How does a small helical protein grip a surface where exposed hydrocarbon lies right beside charged side chains? It has to cover the greasy parts while leaving each charge either a partner or access to water. That is the problem posed by our target, a DNA-binding response regulator of the NarL/FixJ family from Actinomycetes.

The target sequence: MSWGSGTTNGRPGPELPPGVVDVAVALPRSLIRSGVEHVLAADARVRLVGRADQAAVVVCGPGFPTGPHTVVVGAEAPGETAVAVDWLAVPERLVDAVLHAAARPADGRSRVRPPLGRREVEALRWVAQGLTHRQVGRRMGLTEETVNTYLKRVRGKLDAHNRAVLIRRAAELGYLVG

The starting minibinder, 65 residues long: SELEFLLEYYERRYERLERIKEKVLKIVGEKDKKEVEKVFKEELEELKRDIEEVKRLIEKEKKKQ

Modelled complex:
Amino acid sequence: MSWGSGTTNGRPGPELPPGVVDVAVALPRSLIRSGVEHVLAADARVRLVGRADQAAVVVCGPGFPTGPHTVVVGAEAPGETAVAVDWLAVPERLVDAVLHAAARPADGRSRVRPPLGRREVEALRWVAQGLTHRQVGRRMGLTEETVNTYLKRVRGKLDAHNRAVLIRRAAELGYLVG
Amino acid sequence: SELEFLLEYYERRYERLERIKEKVLKIVGEKDKKEVEKVFKEELEELKRDIEEVKRLIEKEKKKQ
């Protein structure tokens, strides 16, 4: 699955692609995760993607940060900003919840934050290893000022204004380690 | 039951986060290691408390039967 061929400013439009919703599953490995993936993979209106930053909808469990484009499995309604699905629900209910979540308007206050761009991920990885912004610029062929701009956007996108928290969140989301 | 589902979810998240911590500490810059480790450990301890609370609730439900 290829993320928007090399453009750092390519944003998903406000409209969903006709007939197909990209979905990531942010559940730990389990029979539950396997069942969720199986149900979603069997429906042509949904396409599984490997990372939350590539998805229009994230299916998750309790305790995951929620927003208008999340579906929480195994909890009662987690508030008005996320769609919830009972673990006893029939498979069609899961797909319906995903499609409903995909159709909701973006809410600038309570949504899954936009994914990091390729250049942002590159800069983040060098900084996590201890390089200064100037050193990162040399590695990437960028000015220090441009690196500063990328890392400011990373901090905003991850809602992380503490360096250690930034690193933990980035790691948990799969940006730093495999 | 929903409590058992929640327990499995928290336990799997704990295991994943612990593995991620080990990998991240190998790559982060030396000056960041102490604070990064602290932030991971704090999250892991919070998950551990959640796990113990869910286990307690499961035992409480079993005693009602």
């Amino acid at each position: 699955m290829s993320w928007g061929s090399g453009t750092t400013n390519g944003r998903p439009g406000p409209e969903l692609p006709p007939g197909v919703v990209d979905v990531a599953v942010a559940l730990p490995r389990s029979l539950i995760r396997s069942g969720v993936e199986h149900v979603l993979a069997a429906d042509a209106r949904v396409r599984l993607v490997g990372r939350a930053d590539q998805a229009a909808v994230v299916v998750c469990g309790p305790g995951f940060p929620t927003g208008p484009h999340t579906v929480v499995v195994g909890a009662e309604a987690p508030g008005e900003t996320a769609v919830a699905v009972d673990w006893l629900a029939v498979p069609e209910r899961l797909v319906d919840a995903v499609l409903h979540a995909a159709a909701r308007p973006a809410d600038g206050r309570s949504r899954v934050r936009p994914p990091l761009g390729r250049r942002e991920v590159e800069a983040l990885r060098w900084v996590a290893q201890g390089l200064t912004h100037r050193q990162v610029g040399r590695r990437m062929g960028l000015t220090e000022e441009t690196v500063n701009t990328y890392l400011k956007r990373v901090r905003g996108k991850l809602d992380a204004h503490n360096r250690a928290v930034l690193i933990r969140r980035a790691a948990e989301l799969g940006y730093l380690v495999g | 039951s929903e409590l058992e589902f929640l327990l499995e979810y928290y336990e799997r998240r704990y295991e994943r986060l612990e593995r991620i911590k080990e990998k991240v500490l190998k790559i982060v810059g030396e000056k960041d290691k102490k604070e990064v480790e602290k932030v991971f450990k704090e999250e892991l301890e919070e998950l551990k408390r959640d796990i113990e609370e869910v286990k307690r609730l499961i035992e409480k439900e079993k005693k009602k039967q």

All structures and binding effects here are computed by a model rather than measured.

The binder begins with two helices joined by a loop. Its Ile20, Val24, Ile27 and Val36 cover the target's Ala164, Ile167, Ala171 and Val177, while its Arg13 and Asp32 pair with target Glu172 and Arg163. Mutations are always in the binder, and each design is built on and compared with the best so far, which we call the template.

We begin with tyrosine in place of Arg13 in helix 1 and methionine in place of Phe40 in helix 2, a predicted loss. Arg13 had its salt bridge to target Glu172, and Phe40 lay against target Arg168. The mutant cannot be placed reliably, and either change could be responsible.

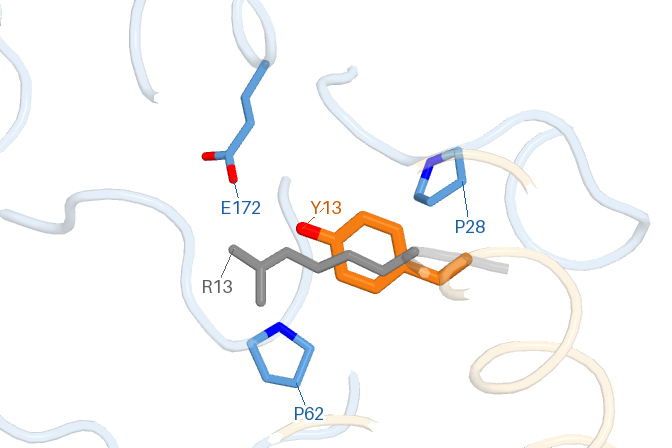
Tyrosine (orange) in place of Arg13 (gray), with target Pro28, Pro62 and Glu172 in blue. Only one of the repeated predictions is pictured each time, with dashes for its possible hydrogen bonds; only those that persist from model to model count as bonds in the text.

Leucine in place of Asp50, in helix 2, is expected to help. The aspartate had no steady partner, whereas the leucine grazes target His38. The binder also shifts, bringing its Ile27 against target Leu176. A nonpolar side chain may be easier to bring up to this surface than a carboxylate, which holds tightly to water. This becomes the template.

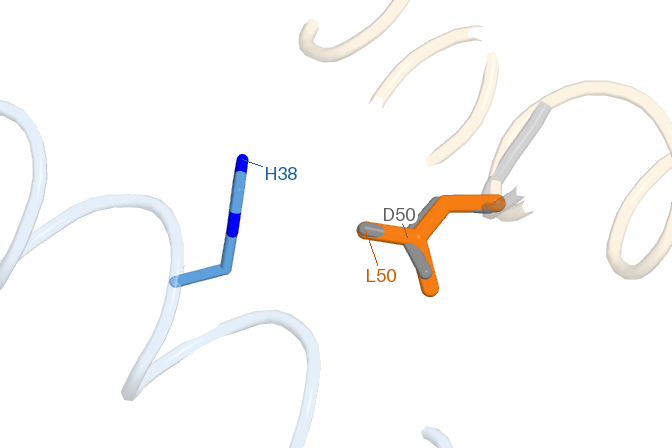
Leucine in place of Asp50 near target His38, with the old binder overlaid on the new pose.

Tryptophan in place of Glu43, also in helix 2, gives a large predicted loss. The glutamate rested against target Arg168, and with tryptophan no dependable pose emerges. Perhaps the bulky indole has too little room there.

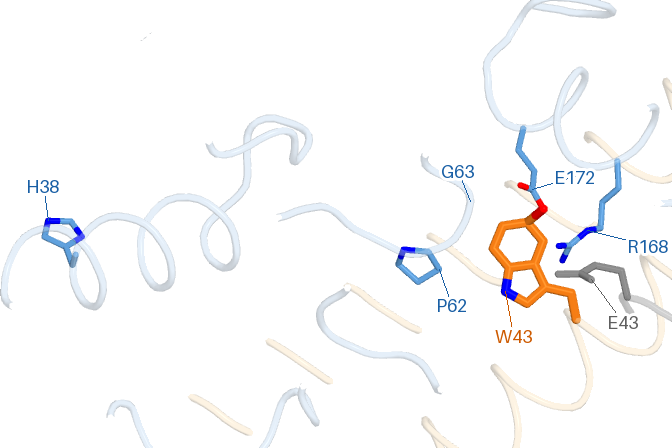
Tryptophan in place of Glu43, with target His38, Arg168 and Glu172.

Near the start of helix 1, we try arginine in place of Glu2 and glutamine in place of Phe5: a predicted gain. Position 2 moves from target Ile32 to Ala42, and position 5 leaves target Val90 and Pro91 to brush Ala41. In the shifted pose, binder Glu43 forms a salt bridge with target Arg168, and binder Arg13 moves away from that same positive charge. Better charge pairing may explain it, although Glu43 also approaches target Glu172. Both mutations are kept.

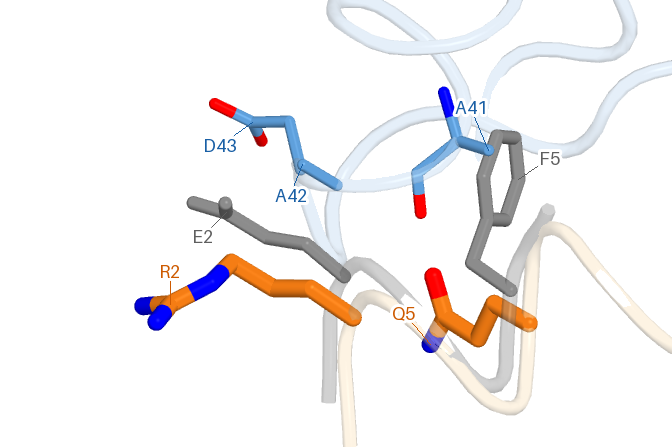
Arginine in place of Glu2 and glutamine in place of Phe5 by target Ala41, Ala42 and Asp43, old binder overlaid.

Tryptophan in place of Arg13 is expected to hurt badly. In this template the arginine pairs with target Glu37 and Glu172, despite lying near target Arg33. Tryptophan finds no lasting contact and the binder moves, suggesting that those salt bridges help fix its position.

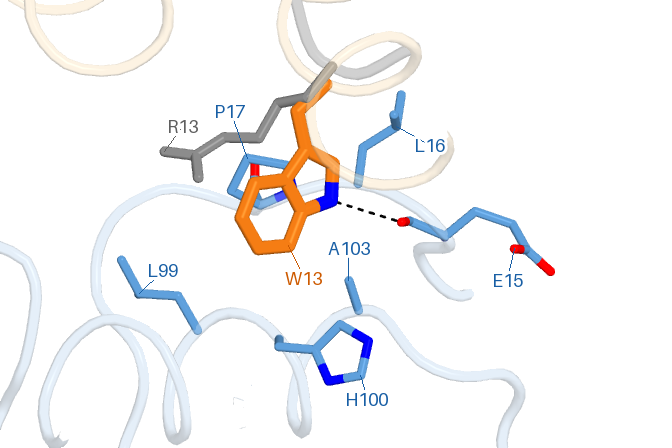
Tryptophan in place of Arg13, with target Leu16, Pro17 and His100, old binder overlaid.

Arginine in place of Lys62 leaves predicted binding about the same. Neither side chain, at the far end of helix 2, keeps contact with the target, and the template retains lysine.

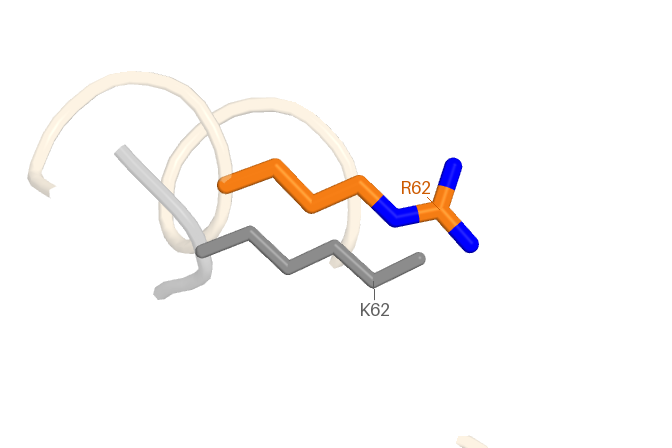
Arginine in place of Lys62, with no target residue near enough to draw.

Next come leucine in place of Ile20 in helix 1 and proline in place of Val28 in the loop. The predicted loss is large. Ile20 covered target Ala171, Val28 skimmed target Ala128, Gln129 and Ile167, and the mutant's placement is uncertain. Proline might distort the loop, or leucine might fit less well.

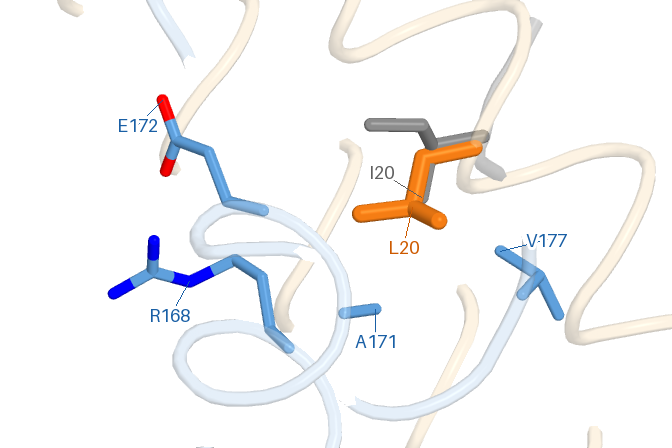
Leucine in place of Ile20, laid onto the template's pose near target Ala171 and Val177.

Now take phenylalanine in place of Arg2, phenylalanine in place of Tyr10 and threonine in place of Glu43. Together they bring a large predicted gain. In helix 1, position 2 leaves target Ala42 for the hydrophobic Ile32, Trp87 and Leu88, while position 10 trades a hydrogen bond to target Glu37 for packing against His38, Val39 and Ala42. In helix 2, Thr43 hydrogen-bonds to target Arg168, giving up salt bridges to target Arg29 and Arg168 but removing a negative charge near target Glu172.

The pose shifts too: binder Gln5 meets target Ala89 and Pro91, and binder Tyr9 hydrogen-bonds to the backbone of target Val39. Burying more nonpolar surface is a plausible cause, though no single mutation can take the credit. All three enter the template.

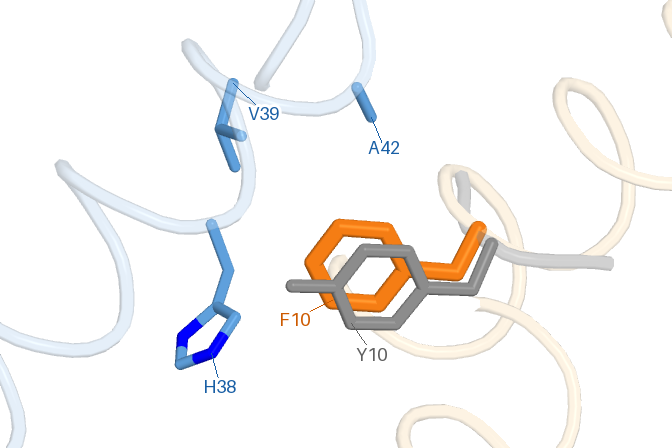
Phenylalanine in place of Tyr10 beside target His38, Val39 and Ala42, old binder overlaid.

Glutamine in place of Arg13, with serine in place of the binder's Val39 in helix 2, is expected to hurt. Arg13 now pairs with target Asp43 and hydrogen-bonds to the backbone of Ala42, a residue that glutamine only just reaches. Serine still touches target Ala164 and turns packing against Arg168 into a hydrogen bond, which apparently cannot make up for what the pair removes.

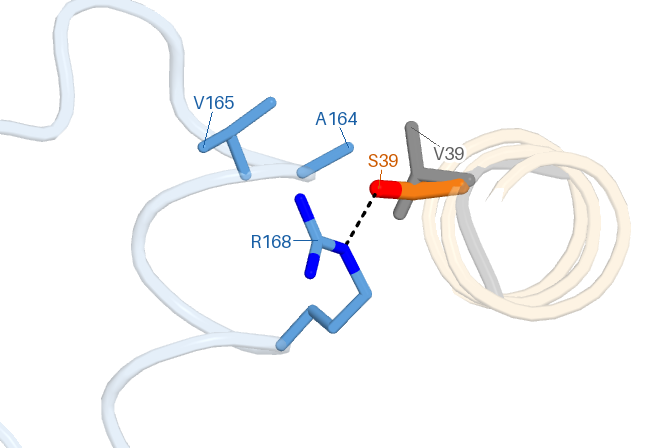
Serine in place of binder Val39, with target Ala164, Val165 and Arg168.

Another design combines isoleucine in place of Leu6, valine in place of Ile27 and alanine in place of Phe40, for a large predicted loss. In helix 1, Leu6 lightly touched target Gly35, Val39, Trp87 and Pro91, and Ile27 covered target Leu176 and Val177. Phe40 lay on target Arg168. No convincing pose remains, possibly because two packing side chains shrink at once.

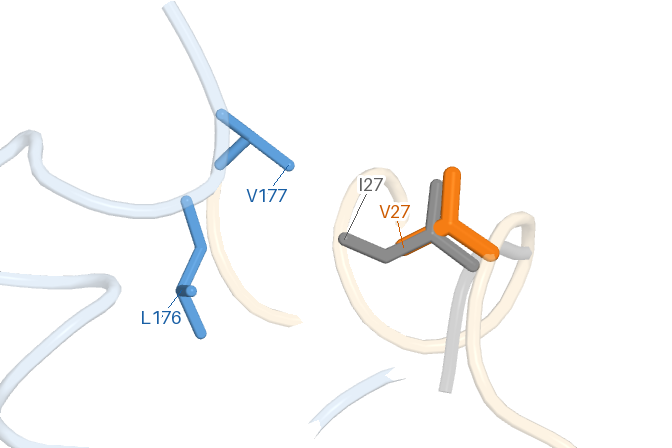
Valine in place of Ile27, laid onto the template's pose by target Leu176 and Val177.

Tyrosine in place of binder Val39 is expected to hurt a great deal. The compact valine fitted against target Ala164 and Arg168, but the tyrosine version cannot be positioned with confidence. The ring is probably too big for this spot.

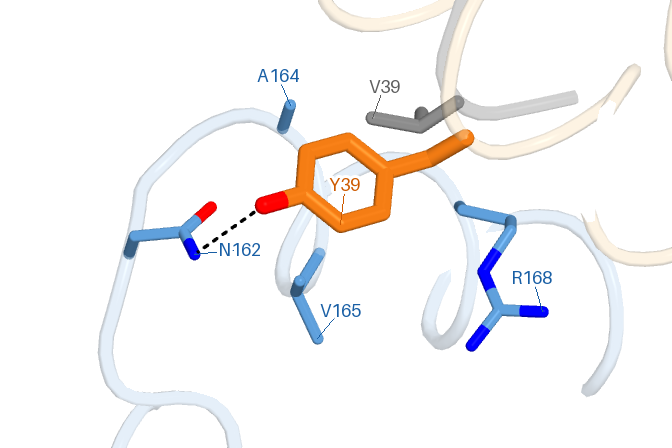
Tyrosine in place of binder Val39, with target Asn162, Ala164, Val165 and Arg168.

What about methionine in place of Phe10? That is a large predicted loss. The ring spanned target His38, Val39 and Ala42, while methionine holds only His38. Being hydrophobic seems insufficient here, since a flexible chain lacks the ring's broad, rigid face.

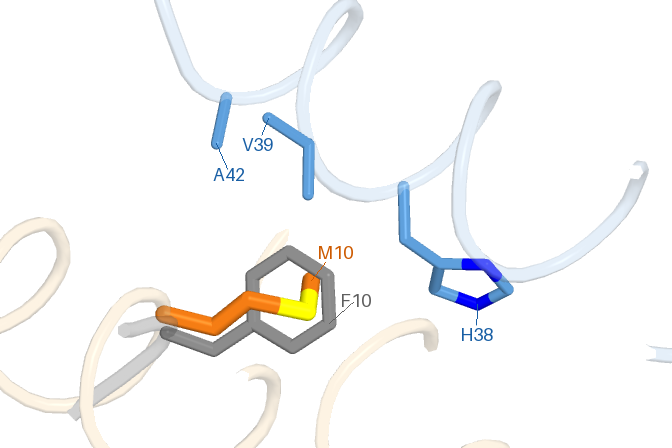
Methionine in place of Phe10, with target His38, Val39 and Ala42.

With threonine in place of Phe2, we see a large predicted loss. Threonine keeps target Leu88 but lets go of Ile32 and Trp87, and contacts rearrange along helix 1, where binder Phe10 loses target Val39. A small polar side chain presumably cannot cover this hydrophobic patch.

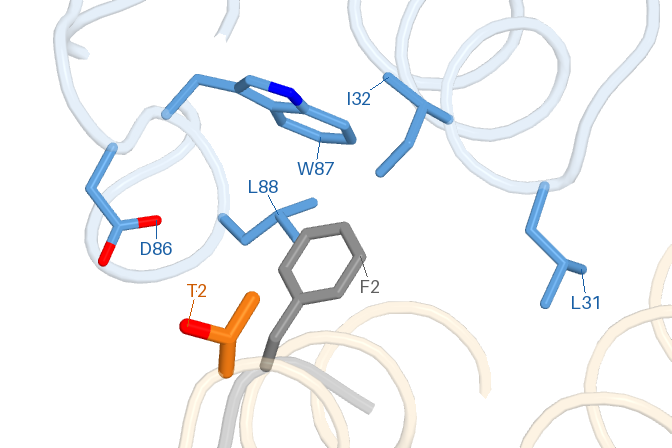
Threonine in place of Phe2, with target Ile32, Trp87 and Leu88.

Glycine in place of Leu6 is expected to hurt severely. Leucine's contacts were light, and glycine even gains a backbone hydrogen bond to target Leu88, so the local contacts explain little. Glycine may destabilize the helix or let its neighbours slip: binder Phe2 loses target Trp87, and binder Tyr9 loses its bond to the target backbone.

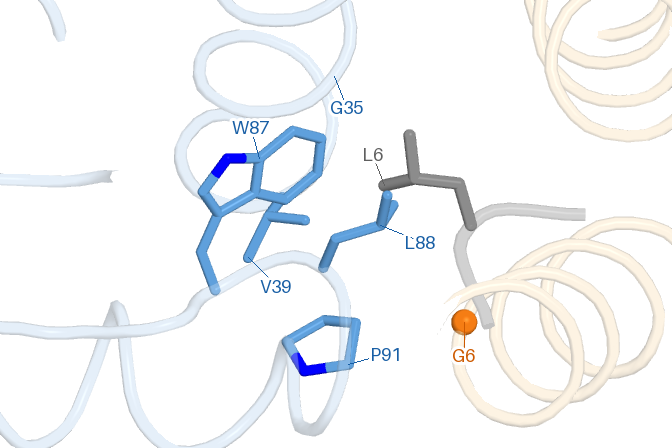
Glycine in place of Leu6, with target Gly35, Trp87, Leu88 and Pro91.

Consider isoleucine in place of Tyr9 in helix 1, with glutamate in place of Asp32 and asparagine in place of Glu35 in helix 2. The result is a large predicted loss. Isoleucine touches target Gly35, Val39 and Pro91, but lacks tyrosine's hydrogen bond and its contact with target Glu92. Glu32 keeps the salt bridge to target Arg163 while losing Ile167, and Asn35 scarcely reaches target Ala164. Any of these could contribute.

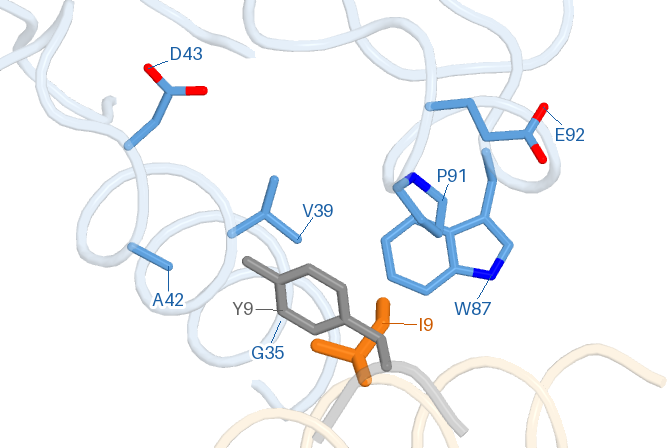
Isoleucine in place of Tyr9, with target Gly35, Val39, Pro91 and Glu92.

Isoleucine in place of Tyr9, this time with methionine in place of Val36 in helix 2, is expected to hurt greatly. Methionine keeps target Ala164 and Ile167 and adds Arg168. Isoleucine meets target Val39, Leu88 and Pro91, again without the hydrogen bond, and binder Arg12 loses its salt bridge to target Glu92. Suspicion falls on the shared mutation, though it is not tested alone.

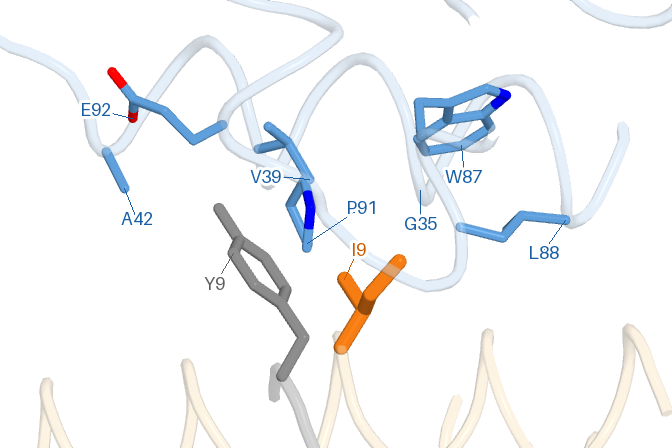
Isoleucine in place of Tyr9, with target Val39, Leu88, Pro91 and Glu92.

Methionine in place of Leu6 and tyrosine in place of Phe10 produce a large predicted loss. The local contacts do not show why: Met6 settles against target Gly35 and Val39, and Tyr10 keeps the ring's packing while hydrogen-bonding to the backbone of target His38 and Val39. The cost may lie nearby, where binder Phe2 loses target Leu88, binder Gln5 loses target Ala89, and Tyr9's hydrogen bond disappears.

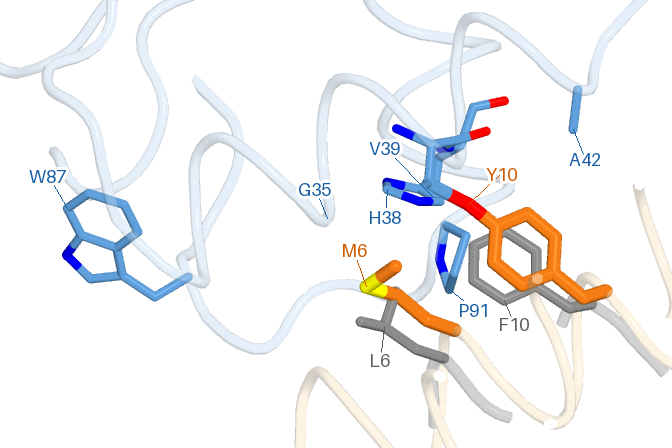
Methionine in place of Leu6 and tyrosine in place of Phe10, with target Gly35, His38 and Val39.

Tyrosine in place of Leu3, tryptophan in place of Ile20 and valine in place of Ile27, all in helix 1, are expected to hurt substantially. Leu3 had no regular partner, Ile20 sat on target Ala171, and Ile27 on target Leu176 and Val177. Without a trustworthy pose, crowding at position 20 and poorer reach at 27 remain guesses.

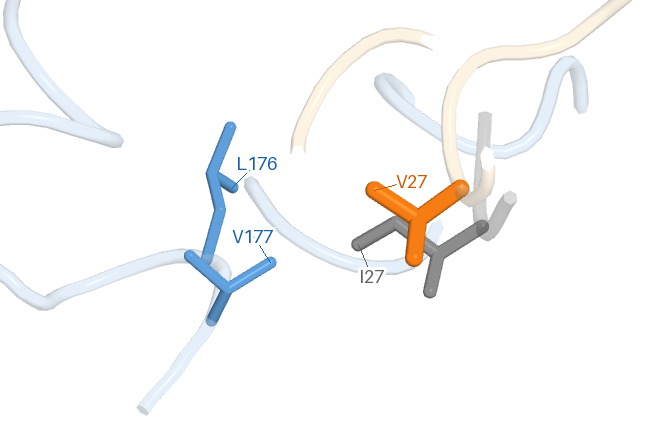
Valine in place of Ile27, laid onto the template's pose beside target Leu176 and Val177.

The best design overall is therefore the eighth, which differs from the start by carrying Phe2, Gln5, Phe10, Thr43 and Leu50. Its predicted gain over the starting binder is large, and its interface is modelled with confidence.

Its sequence: SFLEQLLEYFERRYERLERIKEKVLKIVGEKDKKEVEKVFKETLEELKRLIEEVKRLIEKEKKKQ

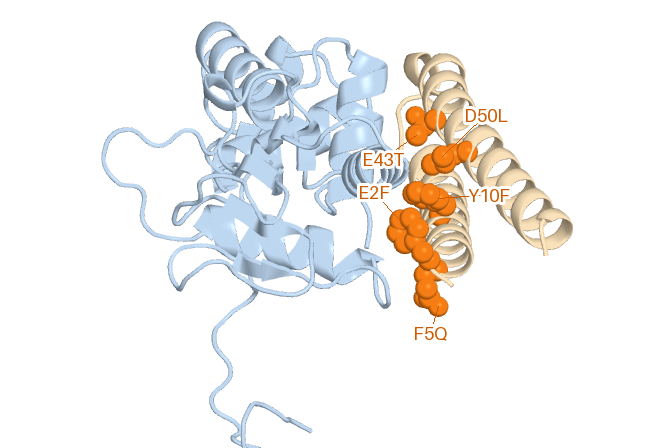
The whole complex, target pale blue and binder pale orange, with side chains that differ from the start as orange spheres.

So what does this target want? The predictions favor aromatic rings early in helix 1: Phe2 over target Ile32, Trp87 and Leu88, and Phe10 over target His38, Val39 and Ala42. Single mutations support both, as well as leucine over glycine between them at position 6. Less directly, they favor Tyr9, which both packs and hydrogen-bonds. At position 13 they favor arginine within reach of a target carboxylate, here Asp43.

Farther along, the favored binder keeps aliphatic side chains at 20, 24 and 27 over target Ala171, Leu176 and Val177, and compact valines at 36 and 39 around target Ala164. Its Asp32 pairs with target Arg163, its Phe40 and Thr43 meet target Arg168, and its Leu50 rests on target His38, although several of these are never tested separately. The predictions argue against bulky rings at 39 and 43, removing the charge at 13, glycine at 6, and trading the rings at 2 and 10 for smaller or more flexible side chains.